# Fitting a nanobody to a helical surface of an LprI family protein

The surface this nanobody covers is helical, with exposed leucines, an isoleucine and alanines lying among polar and charged side chains. It belongs to a lysozyme inhibitor LprI family protein from Thiofilum, and the sequence here may be just one domain of it.

Target sequence: MRILWGGLLWLTLSSYAGAANLNCTEIEKFSDDDSAIDLCLKQANDTLNRNYEQLQKRYKTSREKSTALLNMQIAWLALREAQCDLAGYNAQTKNSLMRTAQRCVVKMTLKRAHELREMP

Starting nanobody: EVQLVESGGGVVQPGGSLRLSCAASGSTFRVLITAWYRQAPGKQRELVALITSSGYILSADSVKGRFTISRVNAKDTVYLQMNSLRPEDTALYYCYMLKIAGGELKDYWGQGTLVTVSS

Co-folded model of the target and the binder:
Amino acid sequence: MRILWGGLLWLTLSSYAGAANLNCTEIEKFSDDDSAIDLCLKQANDTLNRNYEQLQKRYKTSREKSTALLNMQIAWLALREAQCDLAGYNAQTKNSLMRTAQRCVVKMTLKRAHELREMP
Amino acid sequence: EVQLVESGGGVVQPGGSLRLSCAASGSTFRVLITAWYRQAPGKQRELVALITSSGYILSADSVKGRFTISRVNAKDTVYLQMNSLRPEDTALYYCYMLKIAGGELKDYWGQGTLVTVSS
């Protein structure tokens, strides 16, 4: 079962080859594309969740580390929302406020997901 | 100033379901995080689930797959759907809101609604 699942899933997910794909680290290149922004929000948040869950598994045998990890995640989420609220205020127009805030969320989240992967 | 009022608590059997509601009165402008916390007797208050203004959801590991936080688009009401309830879910459940008010980061708490899972 596991070998068949892993093999089949790997093959279907290996369709990453050579096609021009959305690179969410370059979100500013498609800043007026709401569909691209929505896709990148999902991708960034999914990556953050996966890396956070790996830390949860690593620390689950320590109540102290698990508590600190949760507190860290809550604090970081509060920072992200506040910082991107500010970014929205600095948007050039009222019509671009939401898109500017969303791009901020994408960028902060991708950078944070990388930071979580590098944590001991 | 924001005031939070919870409802929907009660007594249920193990395996049962409840839906908690939290109604916000006052401005919900610049709300950053809305959440449910709970406190069982003799325990510290703990996060159950939160939802950010951008729509990101974080849930405690102990409730994943059983509890779902959601909100109405206007951000005036947040819900906690609780399924497959267990005796260890017995607690006072608080609605929580973190927002920027008057240039300050402020938190607001509801009065709490009691959930009792009897077995």

Numbering runs sequentially along each chain and follows no antibody scheme. All structures and binding effects described here are computed, not measured in a laboratory.

In the starting model, the binder's CDR1 loop lies against the target from L77 to Y89, while CDR2 gathers around target L77 and E81. Binder framework residues L47 and K64 extend the footprint. Each round makes substitutions in the template, meaning the best design so far, and is judged against it.

## Round 1: L32W

When L32W is introduced, the predicted complex is about as tight as before. Binder L32, in CDR1, rests against target E81 and A82. Tryptophan keeps both and adds a hydrogen bond to target D85, but binder I33, T52 and S53 each give up a contact. The gains and losses may cancel, and leucine stays.

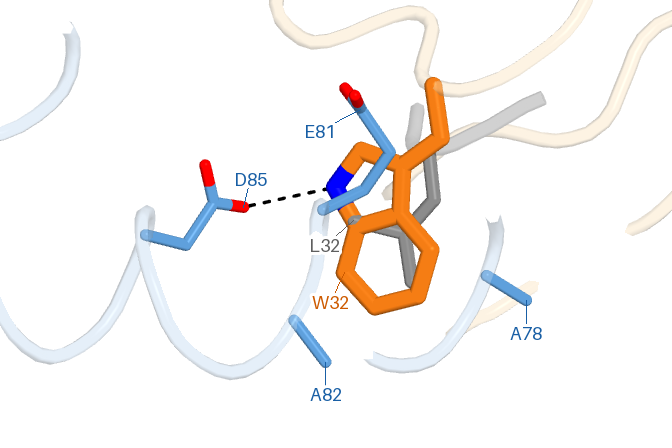
L32W beside target A78, E81, A82 and D85, with the old side chain gray, the new one orange and target residues blue. Dashes in these pictures mark polar contacts in a single prediction; the description keeps to bonds found in a majority of the models.

## Round 2: F29E/R30G

The model's verdict on F29E/R30G is impaired binding. In CDR1, binder F29 only grazes target Y89, whereas R30 lies against that ring, hydrogen-bonds to it and forms a salt bridge with target D85. Neither replacement holds a steady contact. This pair alone cannot divide the blame, and both are dropped.

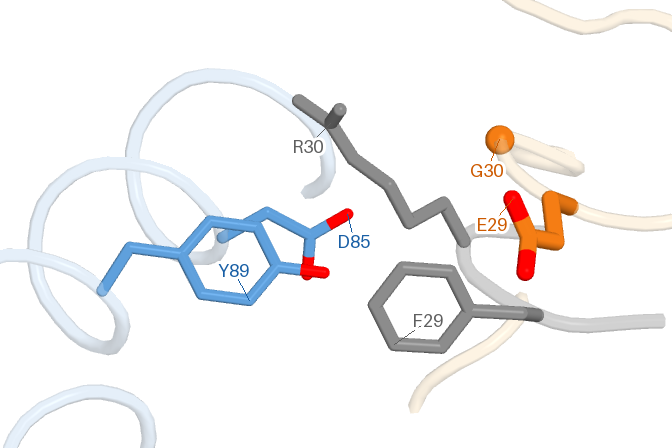
F29E/R30G with target D85 and Y89.

## Round 3: R30G

Summed up in a word, the prediction for R30G alone is worse. Glycine has no side chain to reach target D85 or Y89, and binder L58 also slips off target Q73 and L77. Removing the arginine is therefore harmful in the model even with F29 intact. The template keeps R30.

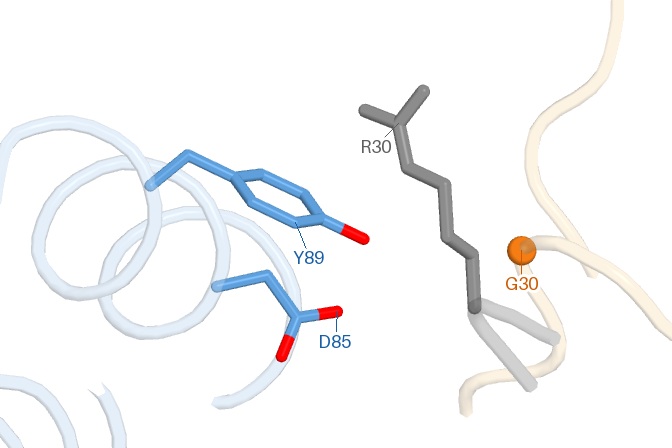
R30G with target D85 and Y89.

## Round 4: R30K/Y56R

In predicted binding, R30K/Y56R leaves the binder far inferior to the template. The model finds no reliable placement, so there are no new contacts to read. Lysine keeps the charge of R30 but lacks its flat hydrogen-bonding tip, while arginine puts a charge where Y56, in CDR2, lies against target N45, L48 and L77. Either could be responsible, and neither is kept.

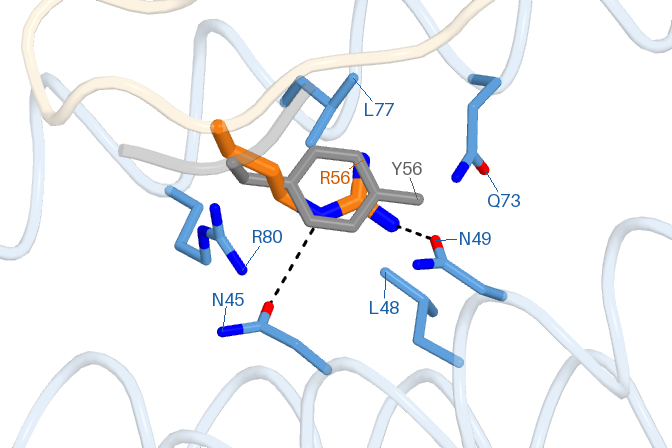
Y56R among target N45, L48, N49, Q73, L77 and R80.

## Round 5: T52W

On this prediction, T52W would make binding much weaker. The small CDR2 threonine fits against target L77 and E81, and with tryptophan the binder has no convincing docked position. There is probably too little room for so large a ring. Threonine remains.

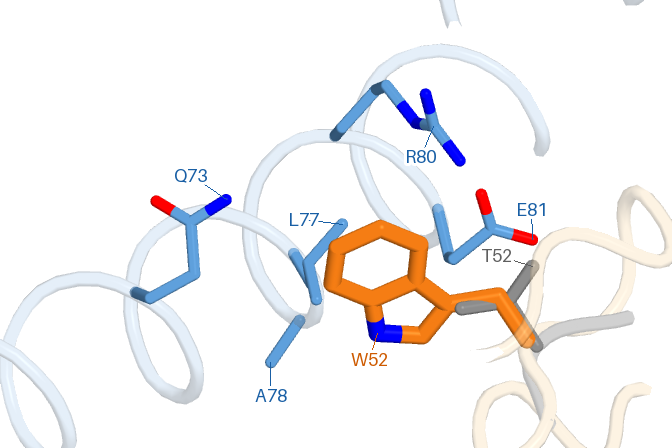
T52W laid onto the template's pose, with target Q73, L77, A78, R80 and E81.

## Round 6: S54H

When S54H is introduced, the modelled complex is tighter. Binder S54, in CDR2, hydrogen-bonds to target R80 and E81. Histidine still bonds to E81, settles against E81 and V105, and adds a backbone hydrogen bond with target N45. Nearby, binder T52 takes up a bond to R80, and binder Y56 gains one to target Q73. The ring seems to fill space that serine leaves empty while remaining polar. S54H enters the template.

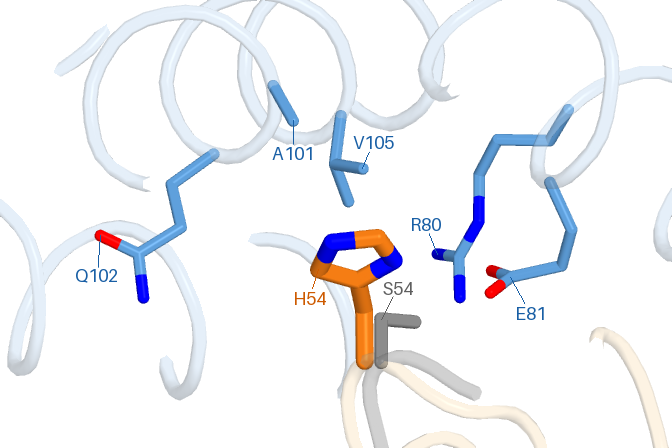
S54H with target R80, E81, A101, Q102 and V105.

## Round 7: Y56W

For Y56W, the model reports severely impaired binding. Binder Y56 now nestles against target N45, L48, N49 and L77, with hydrogen bonds to N49 and Q73. Tryptophan retains only the N45 contact, and binder R30 loses target D85 and Y89. The larger ring probably shifts the whole binder, and it is set aside.

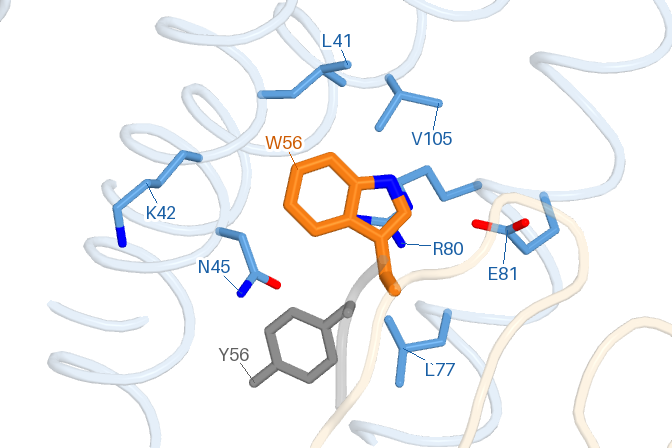
Y56W with target L41, K42, N45, L77, R80, E81 and V105.

## Round 8: Y56V

In brief, the prediction for Y56V is far worse, with no trustworthy arrangement of the complex. Valine is short and has no hydroxyl, so it presumably cannot replace the tyrosine's packing or hydrogen bonds. Together with Y56W, this suggests that the site needs a particular shape as well as hydrophobicity. Y56 stays.

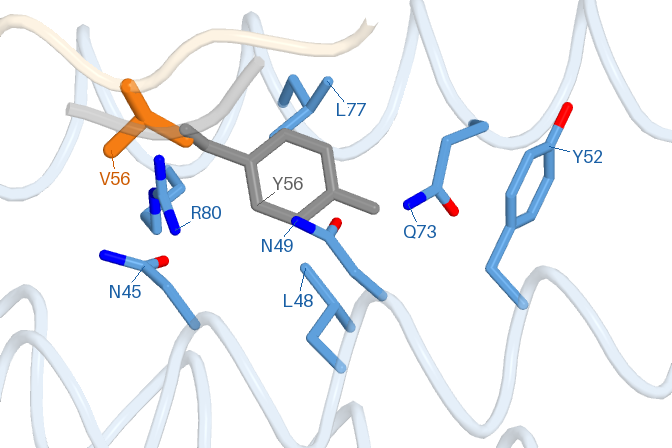
Y56V with target N45, L48, N49, Y52, Q73, L77 and R80.

## Round 9: I57G

As a binder, the I57G variant is expected to fall far below the template. Both residues at this CDR2 position merely brush target N49, so the local contacts do not explain the result. Farther off, binder R30 lets go of target D85 and Y89, while binder H54 bonds to D85. Glycine may loosen the backbone between binder Y56 and L58, changing how the nanobody sits. Isoleucine is retained.

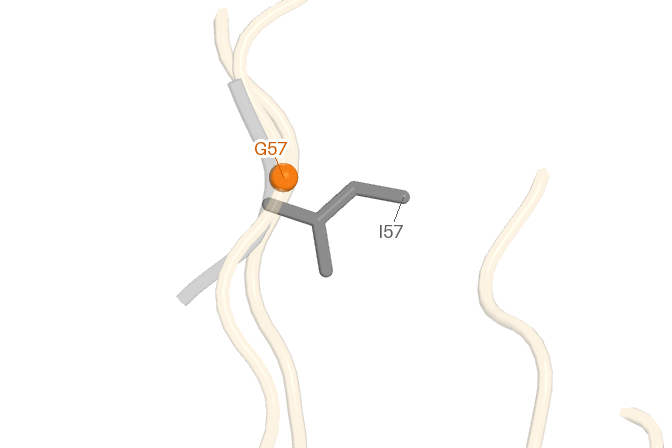
I57G, with no target residue close enough to be drawn.

## Round 10: Y56F/L98F

On this prediction, Y56F/L98F would weaken binding greatly. Phenylalanine at 56 preserves the ring's packing but loses the hydrogen bonds to target N49 and Q73. Binder position 98, in CDR3, hardly reaches target A78 before or after. The missing hydroxyl is a plausible cause, though L98F could also disturb the nanobody itself. Both are discarded.

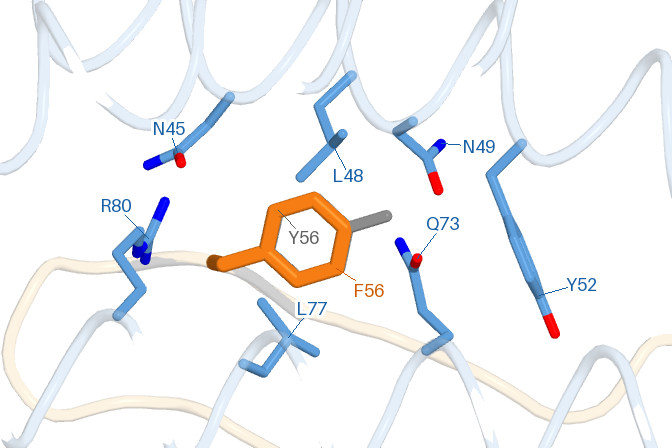
Y56F with target N45, L48, N49, Y52, Q73, L77 and R80.

## Round 11: L50I

With L50I in place, the computed complex is weaker. Binder L50, in CDR2, lightly touches target I74 and L77. Isoleucine sits more firmly on I74, as do binder I33 and L47, yet binder R30 loses target D85 and Y89. Branching closer to the backbone may tilt the binder toward one patch at the expense of another. Leucine stays.

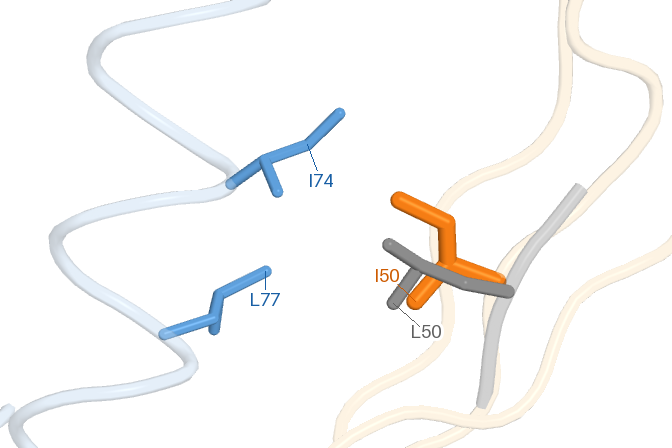
L50I with target I74 and L77.

## Round 12: L32T

The model's output for L32T is sharply impaired binding. Leucine covers target E81 and A82, whereas threonine meets A78 and E81. Binder L58 also loses target L70 and Q73, and binder K64 its hydrogen bond to target Q56. Since tryptophan is tolerated here, the trouble may be a side chain that is too small or too polar. L32 is kept.

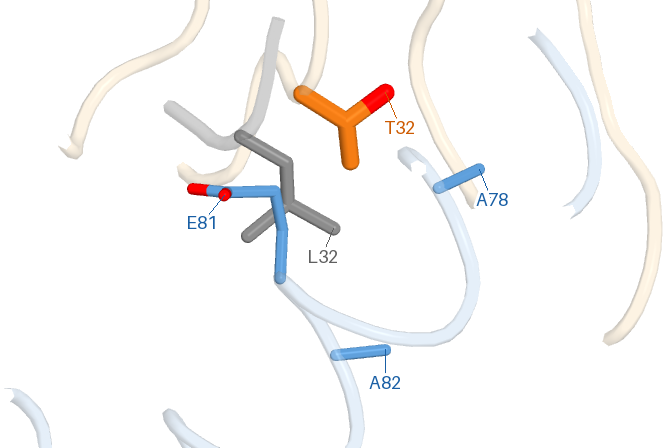
L32T with target A78, E81 and A82.

## Round 13: I33M

In a word, the prediction for I33M is better. Both side chains at this CDR1 position lie on target L77 and A78, and binder S53 loses a backbone hydrogen bond to target E81, so the contacts offer no clear reason. Flexible methionine may simply fit this nonpolar spot more comfortably. I33M joins S54H in the template.

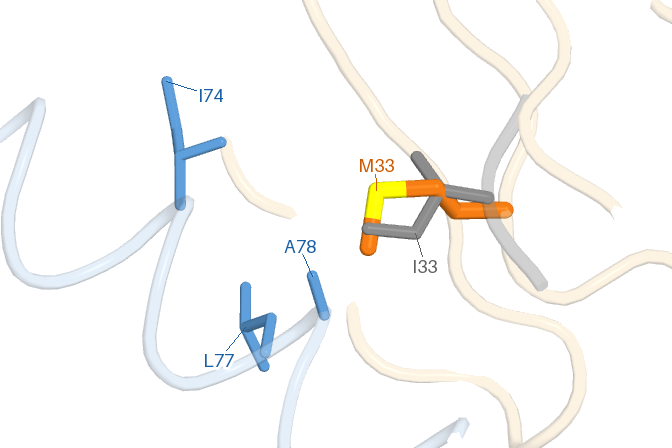
I33M with target I74, L77 and A78.

## Round 14: R30Y

For binding the target, R30Y is predicted to be far inferior to the template. Tyrosine makes no lasting contact where arginine holds target D85 and Y89, and binder H54 rearranges its hydrogen bonds. As with glycine, losing the long, positively charged side chain is the likely cost. Arginine remains.

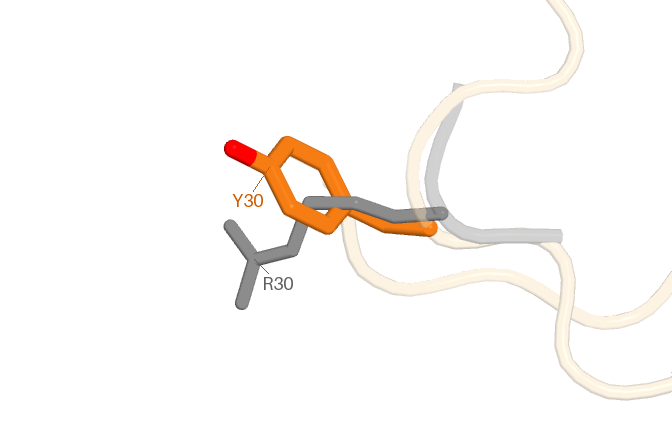
R30Y with the old binder laid onto the new pose and no target residue near enough to be drawn.

## Round 15: F29S/S53R

On this prediction, F29S/S53R would make binding stronger. Binder position 29 has no steady target contact before or after. In CDR2, the hydrogen bond from S53 to target E81 gives way to a salt bridge from R53 to target D85, which binder R30 also engages. A second positive charge plausibly suits this acidic patch, but neither substitution is tested alone. Both are carried forward.

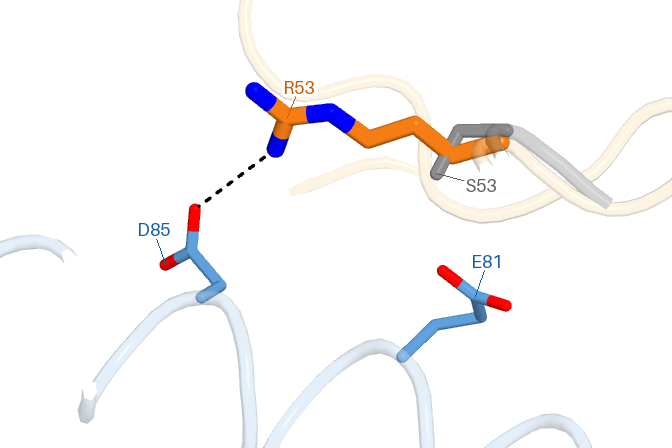
S53R with target E81 and D85.

## Round 16: L50W/L58M

When L50W/L58M is introduced, the predicted complex is far weaker and its geometry uncertain. In the template, binder L50 skims target I74 and L77, while L58, also in CDR2, sits among target Y52, L70, Q73 and L77. Tryptophan may crowd the interface, or methionine may fit less well than leucine. The two effects cannot be separated, and the template is unchanged.

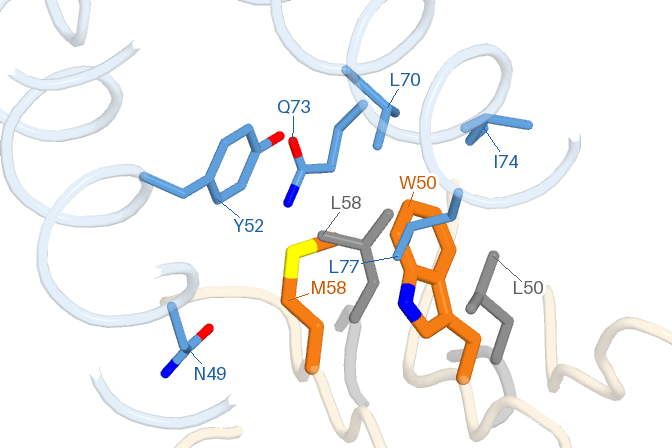
L50W/L58M with target N49, Y52, L70, Q73, I74 and L77.

## The resulting design: F29S/I33M/S53R/S54H

The best design is the template from round 15. Its predicted binding is far better than that of the starting nanobody, and its interface is modelled with confidence.

Final nanobody: EVQLVESGGGVVQPGGSLRLSCAASGSTSRVLMTAWYRQAPGKQRELVALITRHGYILSADSVKGRFTISRVNAKDTVYLQMNSLRPEDTALYYCYMLKIAGGELKDYWGQGTLVTVSS

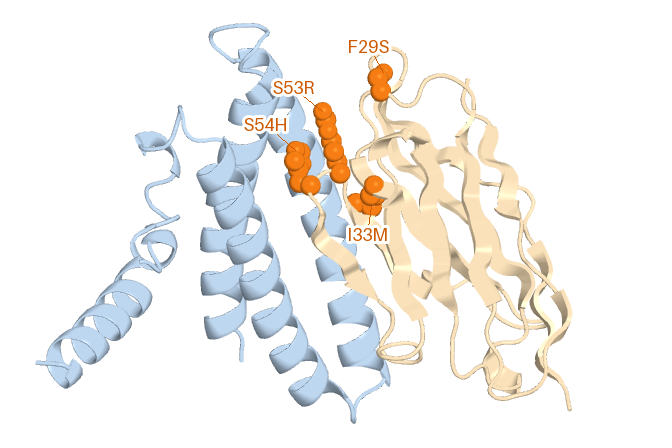
The whole final complex, with the target pale blue, the binder pale orange and side chains that differ from the start as orange spheres.

## What this target wants from a binder

The predictions favor positive charge facing target D85, supplied by binder R30 and R53, although the evidence for R53 comes paired with F29S. Around target E81, they favor a small residue such as threonine at binder position 52, a polar histidine ring at 54, and leucine or a larger hydrophobic side chain at 32.

Around target L77, the preferred binder residues are methionine at 33 and tyrosine at 56, which combines ring packing with hydrogen bonds to target N49 and Q73. Binder L47 and L58 add nonpolar contacts, and binder K64 pairs with target E53, though none of these three is tested alone.

The predictions argue against replacing binder R30 with a neutral residue, putting great bulk at 52, resizing Y56 or shrinking L32 to threonine. They also favor keeping binder L50 and I57, which scarcely meet the target but appear to help hold the rest of the interface in position.